# Nanobody substitutions against bacterial FeoA

The target was the bacterial Fe2+ transport system protein FeoA.

Target sequence: MIFRSRRAAKALAHHEHEIGCTSLCCAKSGQSLCVTRLCGGANECAKLRELGVREGALVTVLQHGTPILIRIDGARFGIGQSAAENVLCDVIG

Starting nanobody (the binder, numbered sequentially along its chain): QVQLQESGGGLVQAGGSLRLSCAASGSISGINFMTWYRQAPGKQREWVATMNSEGRTLYASSVEGRFTLSRDNAKNTVYLQMNSLKPEDTAVYYCNLLIGGVHYWGQGTQVTVSS

Structure prediction before any mutation:
Amino acid sequence: MIFRSRRAAKALAHHEHEIGCTSLCCAKSGQSLCVTRLCGGANECAKLRELGVREGALVTVLQHGTPILIRIDGARFGIGQSAAENVLCDVIG
Amino acid sequence: QVQLQESGGGLVQAGGSLRLSCAASGSISGINFMTWYRQAPGKQREWVATMNSEGRTLYASSVEGRFTLSRDNAKNTVYLQMNSLKPEDTAVYYCNLLIGGVHYWGQGTQVTVSS
Repeated sequence: MIFRSRRAAKALAHHEHEIGCTSLCCAKSGQSLCVTRLCGGANECAKLRELGVREGALVTVLQHGTPILIRIDGARFGIGQSAAENVLCDVIG
Repeated sequence: QVQLQESGGGLVQAGGSLRLSCAASGSISGINFMTWYRQAPGKQREWVATMNSEGRTLYASSVEGRFTLSRDNAKNTVYLQMNSLKPEDTAVYYCNLLIGGVHYWGQGTQVTVSS
């Protein structure tokens, strides 16, 4: 899905303050992310939260791929594609 | 219903320090992320630093070691301590808070670092 930015509204507004969104599976190496929502099934979400992949987590993407390699709080994790598809994030950097 | 007020910007010599503040007021139900961005004239907005509700932080590589986020939960205020400032740090600095799934922005505060 291609997000159409709010370009028309932006042309009329004083500030453009768009925050990009992605699922974790689509994040790129080197990006920093804020986890905003877990959309998977209850058991999968519970397991992700135990690892530290939860709403509010700050994530660095070390290597995109299958699995995607990430860092949270100094610890490294490989997250499989199906789980990563269900982790929604804001792209901060 | 949530208003942000940045302050602390100004003119400073290279090598100097400034402390930016971002105070939130209104109906605050819990802040998920507290982020500073900056935008220099003619450039795209650049992420600077983010803190989550647990106090964990991430910094852009261009500012790591020089800038420090902190917060005062009683005042709903986040701070950006900027040390060893360089002319390249010249920009309008914007505070962003994520509250209840909604991003709130301040008006920005100008930081100018002269050589």

All structures and outcomes below were computed, and none was checked by experiment.

## Step 1: R56F and L58Y

With R56F and L58Y in CDR2, predicted affinity decreased sharply. Binder R56 had formed a salt bridge with target D73, and binder L58 had rested against the target's own L58, on a strand. The variant could not be placed reliably. Two aromatic rings may have crowded this area, though neither was tested alone.

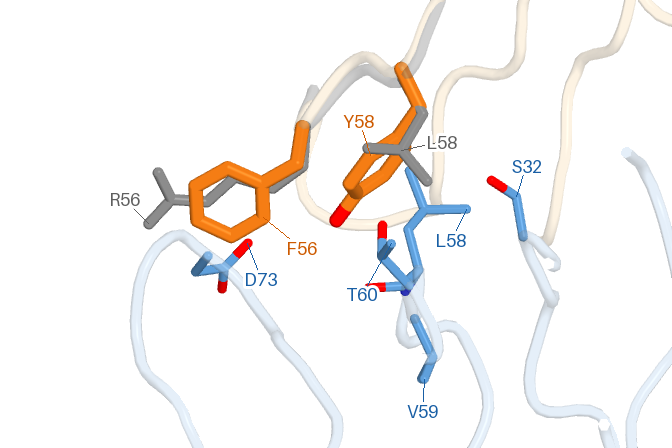
R56F and L58Y laid onto the earlier pose near target L58 and D73, with old side chains gray, new ones orange and target residues blue. Each close-up shows one of several predicted models, with close polar atoms joined by dashes; only those that persist from model to model count as bonds in the text.

## Step 2: R56N and H103K

R56N in CDR2 and H103K in CDR3 made a far poorer predicted binder than the starting design. Asparagine removed the charge facing target D73. Lysine replaced a histidine that had touched target I19 and hydrogen-bonded to target D90. Although lysine could in principle pair with that aspartate, no dependable complex emerged.

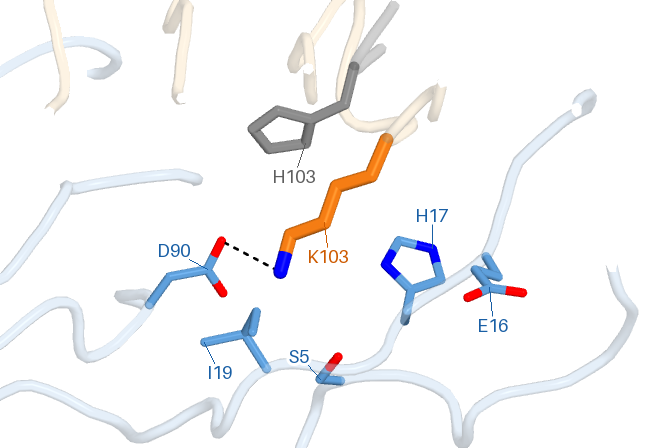
H103K near target I19 and D90.

## Step 3: E54D and H103Y

The modelled interface deteriorated with E54D in CDR2 and H103Y in CDR3. The shorter aspartate kept the salt bridge to target R54, while tyrosine retained the contact with target I19 and the hydrogen bond to D90. The binder shifted, perhaps to accommodate the altered side-chain lengths, but the contacts did not explain the loss.

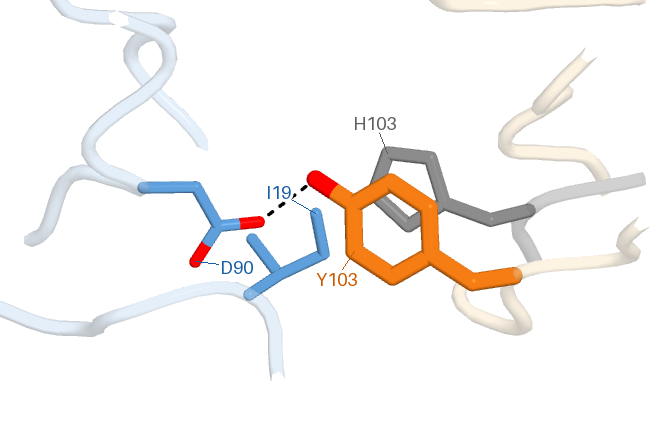
H103Y beside target I19 and D90.

## Step 4: F33L and T57I

Computed binding went down steeply with F33L in CDR1 and T57I in CDR2. Binder F33 had covered target C34, V35, G56 and L58, whereas binder T57 only grazed target L58. No reliable placement was found. Leucine may have been a poor substitute for a flat ring across this largely nonpolar strand surface.

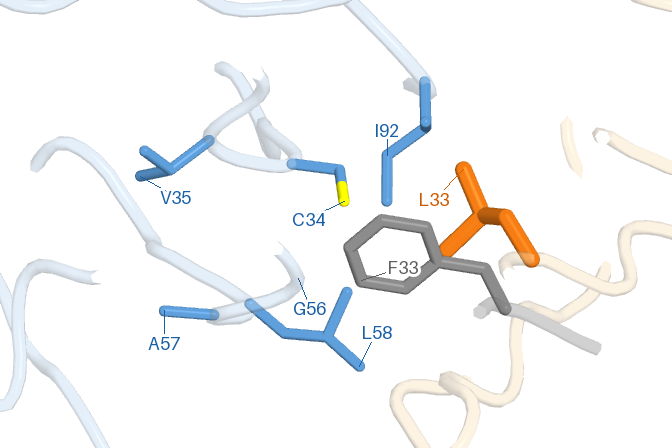
F33L near target C34, V35, G56 and L58.

## Step 5: R56G and Y104F

R56G in CDR2 and Y104F in CDR3 outperformed the starting design in silico and became the running best. Glycine gave up the salt bridge to target D73 and only brushed target L58. Binder position 104 had no persistent target contact with either ring.

The binder repositioned: its I31 met target E55 and its L98 met target D90. Framework R45 and W105 lost their packing against target H17, and R45 lost its hydrogen bond to the target E18 backbone. The D73 salt bridge was evidently dispensable here, although the gain could not be assigned to either substitution.

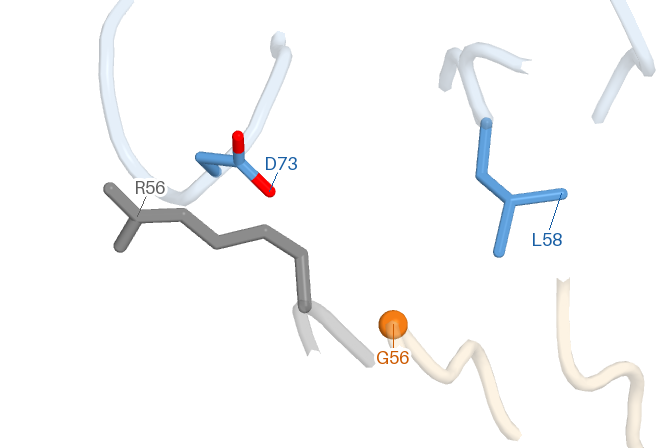
R56G near target L58 and D73.

## Step 6: T35Y and H103Y

Adding T35Y in CDR1 and H103Y in CDR3 lowered predicted affinity greatly. Binder T35 had lightly touched target I92, and H103 had contacted target I19 and D90. The variant's position on the target was uncertain. Since Y103 had allowed a defined complex in step 3, crowding by Y35 was a plausible cause.

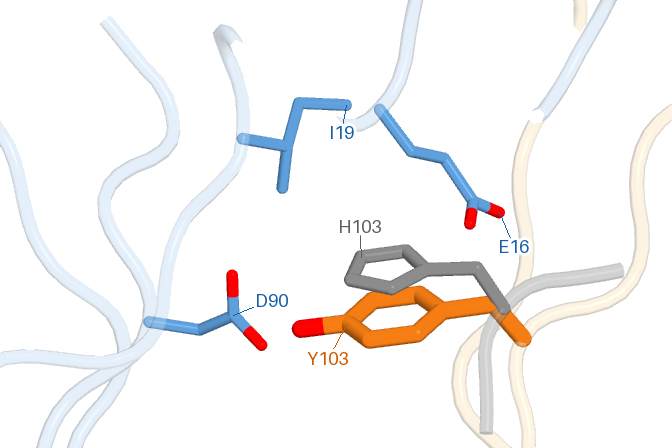
H103Y laid onto the earlier pose near target I19 and D90.

## Step 7: T50Y and T57S

The CDR2 pair T50Y and T57S underperformed the running best in silico by a wide margin. Binder T50 had sat against target I92, with T57 at the fringe of target L58. No trustworthy pose remained. Serine was a modest change, so the likelier problem was a large ring in space suited to threonine.

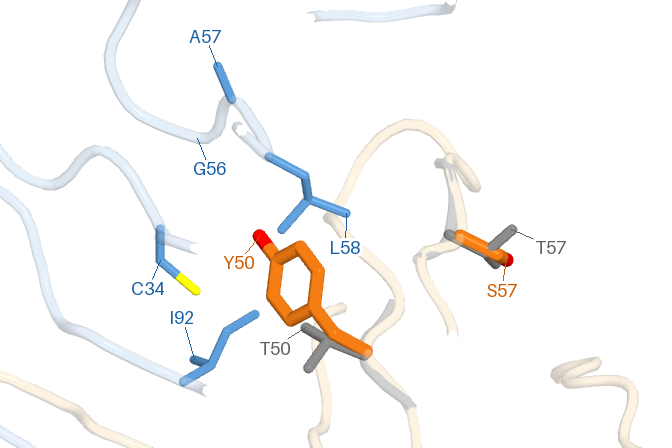
T50Y and T57S laid onto the earlier pose near target L58 and I92.

## Step 8: E54A and V102K

With E54A in CDR2 and V102K in CDR3, the modelled interface deteriorated severely. Alanine could not maintain the salt bridge to target R54, and lysine added a charge where binder V102 had made no lasting contact. The complex was not predicted with confidence. Leaving the target's arginine without a partner may have contributed.

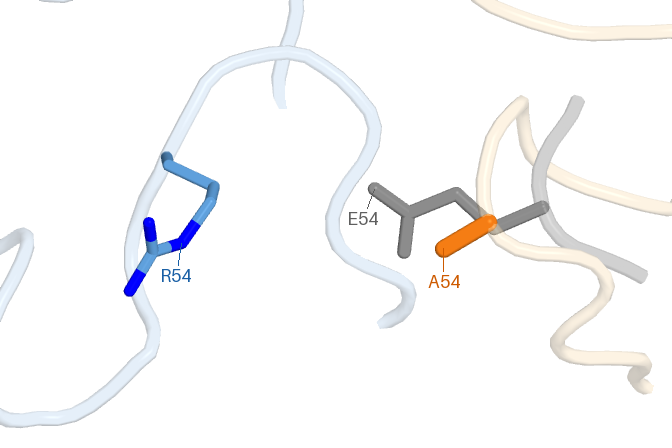
E54A near target R54.

## Step 9: G56H and L58I

G56H and L58I, both in CDR2, gave a much poorer predicted binder. Histidine reached target D73, which glycine had not, but formed no salt bridge. Isoleucine kept the contact with target L58 and added I92, while binder T50 also met target L58.

However, the binder moved, separating its I31 from target E55 and its L98 from target D90. The local gains may have cost it a better overall fit.

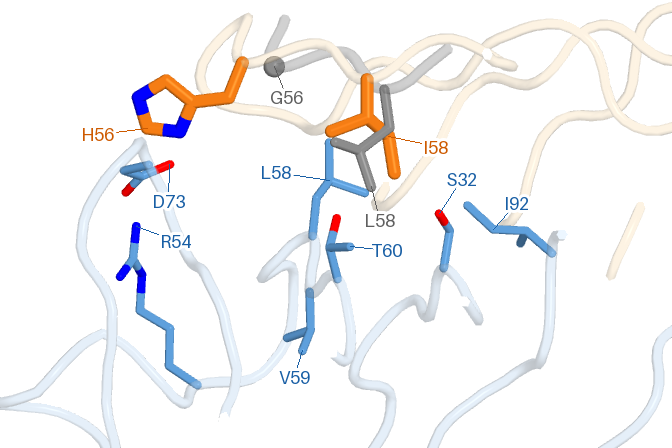
G56H and L58I near target L58, D73 and I92.

## Step 10: I31M and F33L

Computed binding fell a long way with I31M and F33L in CDR1. Binder I31 had leaned on target E55, and F33 on target C34, G56 and L58. As in step 4, a variant carrying L33 had no well-defined pose. The repetition suggested that the ring mattered, though methionine could have shared the blame.

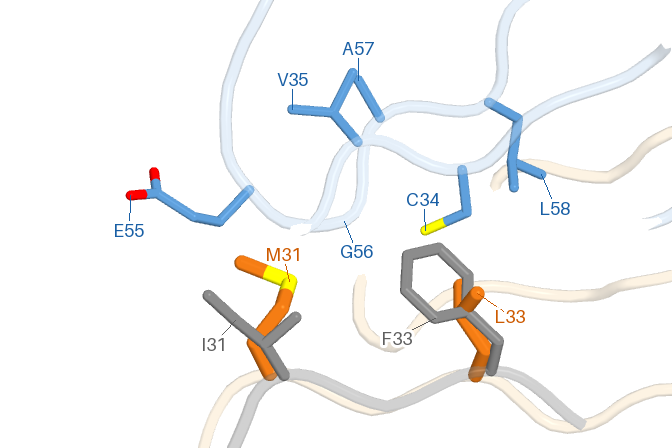
I31M and F33L near target C34, E55, G56 and L58.

## Step 11: N32Y and G56R

Predicted affinity increased with N32Y in CDR1 and G56R in CDR2, and this variant became the running best. Where glycine had only skimmed target L58, the restored arginine lay against target D73 and renewed the salt bridge. Binder E54 also came near D73, a potentially repulsive pairing that the arginine may have offset.

Binder position 32 made no consistent target contact before or after, so any contribution from tyrosine was presumably indirect.

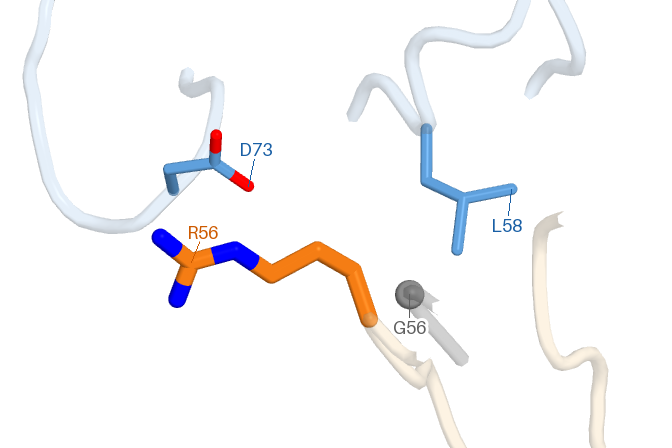
G56R near target L58 and D73.

## Step 12: I31V and T50N

I31V in CDR1 and T50N in CDR2 underperformed the new running best in silico. Valine still touched target E55, and asparagine still touched target L58 and I92. Framework Y37 gained a hydrogen bond to the target I92 backbone, and binder E54 was no longer close to target D73.

These apparently helpful changes did not account for the decline. A polar amide may have suited the hydrophobic patch less well than threonine, or valine may have offered too little surface.

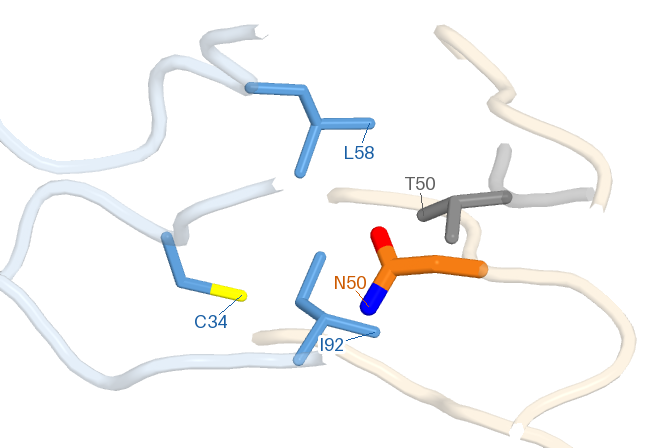
T50N beside target C34, L58 and I92.

## Step 13: Y32N and L58A

The modelled interface deteriorated markedly with Y32N in CDR1 and L58A in CDR2. Binder position 32 still had no stable target contact, while alanine kept only a trace of leucine's contact with target L58. The pose changed, and binder E54 left the vicinity of target D73. Lost hydrophobic packing was a reasonable explanation, but removing Y32 could also have mattered.

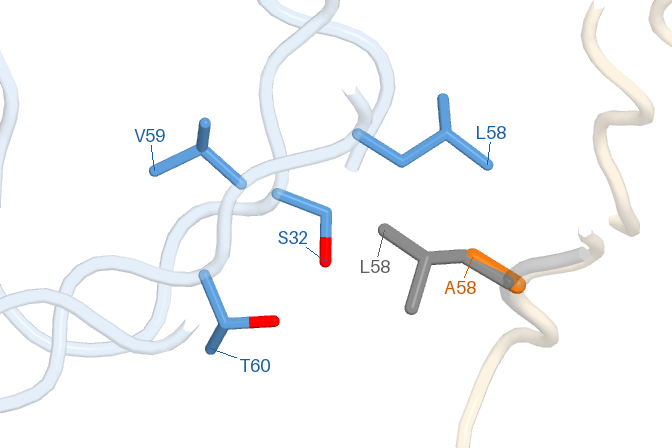
L58A near target S32, L58, V59 and T60.

## Step 14: F33Y and T50W

F33Y in CDR1 and T50W in CDR2 sent computed binding down sharply. Binder F33 had contacted target C34, G56 and L58, with T50 against target L58 and I92. Both side chains grew at this shared patch, and the variant could not be positioned with confidence. As in step 7, a bulky residue 50 probably did not fit, leaving the effect of the added hydroxyl at 33 unknown.

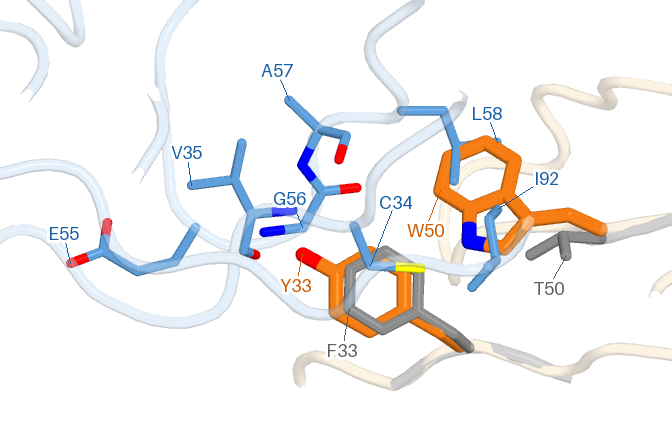
F33Y and T50W laid onto the earlier pose near target C34, G56, L58 and I92.

## Step 15: E54A and H103Y

The variant with E54A in CDR2 and H103Y in CDR3 was a far poorer predicted binder. Alanine removed the like-charge pairing with target D73, but also the salt bridge to target R54, and made no regular contact of its own. Tyrosine preserved the hydrogen bond to target D90 as the binder shifted. Both substitutions had appeared in earlier losses, so either could have been responsible.

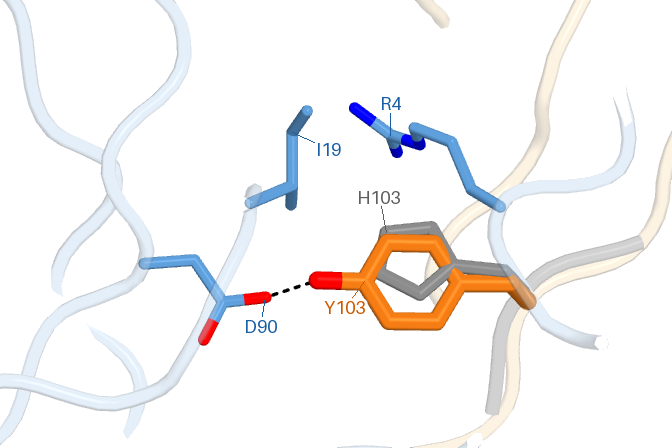
H103Y near target I19 and D90, with the old binder laid onto the new pose.

## Step 16: E54Y and F104Y

Predicted affinity was essentially unchanged by E54Y in CDR2 and F104Y in CDR3, and the running best was kept. Y54 gave up the salt bridge and the repulsive pairing with target D73. Instead, it lay against target R54 and G56 and hydrogen-bonded to the target E55 backbone. Binder position 104 again had no sustained contact. Packing and hydrogen bonding apparently could replace the charge pair, an option alanine had lacked.

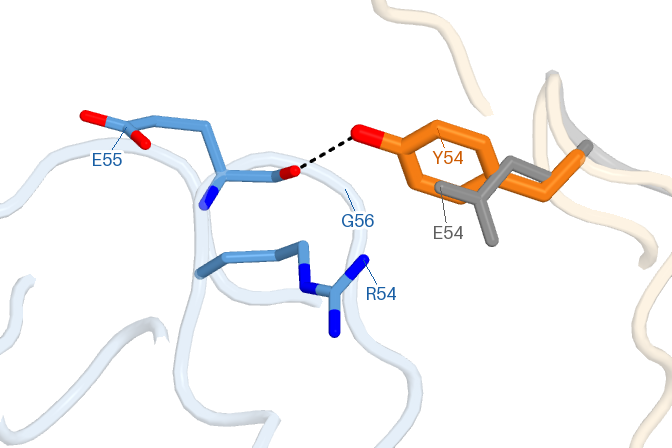
E54Y beside target R54, E55 and G56.

## Step 17: L58Y and H103K

L58Y in CDR2 and H103K in CDR3 greatly underperformed in silico. They replaced the leucine resting on target L58 and the histidine hydrogen-bonded to target D90, and no credible pose resulted. Each had accompanied the same result in step 1 or 2, suggesting poor fits at both sites without isolating either.

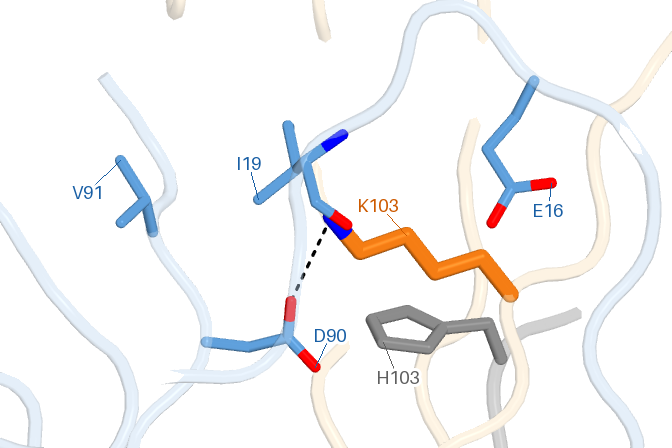
H103K near target I19 and D90.

## The final design

The overall best came from step 11.

Final sequence: QVQLQESGGGLVQAGGSLRLSCAASGSISGIYFMTWYRQAPGKQREWVATMNSEGRTLYASSVEGRFTLSRDNAKNTVYLQMNSLKPEDTAVYYCNLLIGGVHFWGQGTQVTVSS

It was a far better predicted binder than the start, with a confidently modelled interface. Because R56 had been removed and then restored, only N32Y and Y104F remained. Neither touched the target steadily, so the contacts left the gain unexplained. An effect on loop shape or binder orientation was possible.

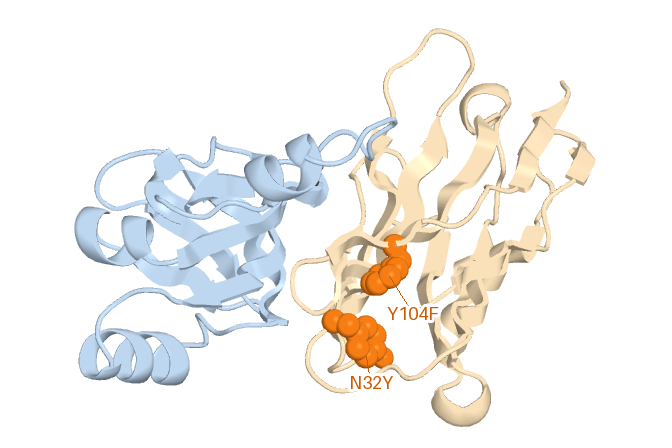
The final complex, with the target pale blue, the binder pale orange and the side chains that differ from the start as orange spheres.

## What the predictions favored against FeoA

The predictions favored close, mostly nonpolar packing over the target's strands. Binder F33 covered target C34, G56 and L58, while framework W47 covered target S32, I92 and G93. A compact T50 fitted against target L58 and I92, and binder L58 supplied a medium-sized aliphatic contact with target L58. Binder N52 also touched that leucine and hydrogen-bonded to the target G56 backbone.

Around this patch, the favored design paired binder R56 with target D73, although glycine was workable. Binder position 54 appeared to need a side chain that engaged target R54, either glutamate by charge or tyrosine by packing. Binder H103 hydrogen-bonded to target D90, with L98 alongside, and binder I31 met target E55. Y32 and F104 were worth keeping despite their unclear roles.

The predictions disfavored variants with large rings at binder positions 35, 50 or 58, leucine at 33, alanine at 54 or 58, and lysine or tyrosine at 103. Since every step combined substitutions, these preferences remained inferences.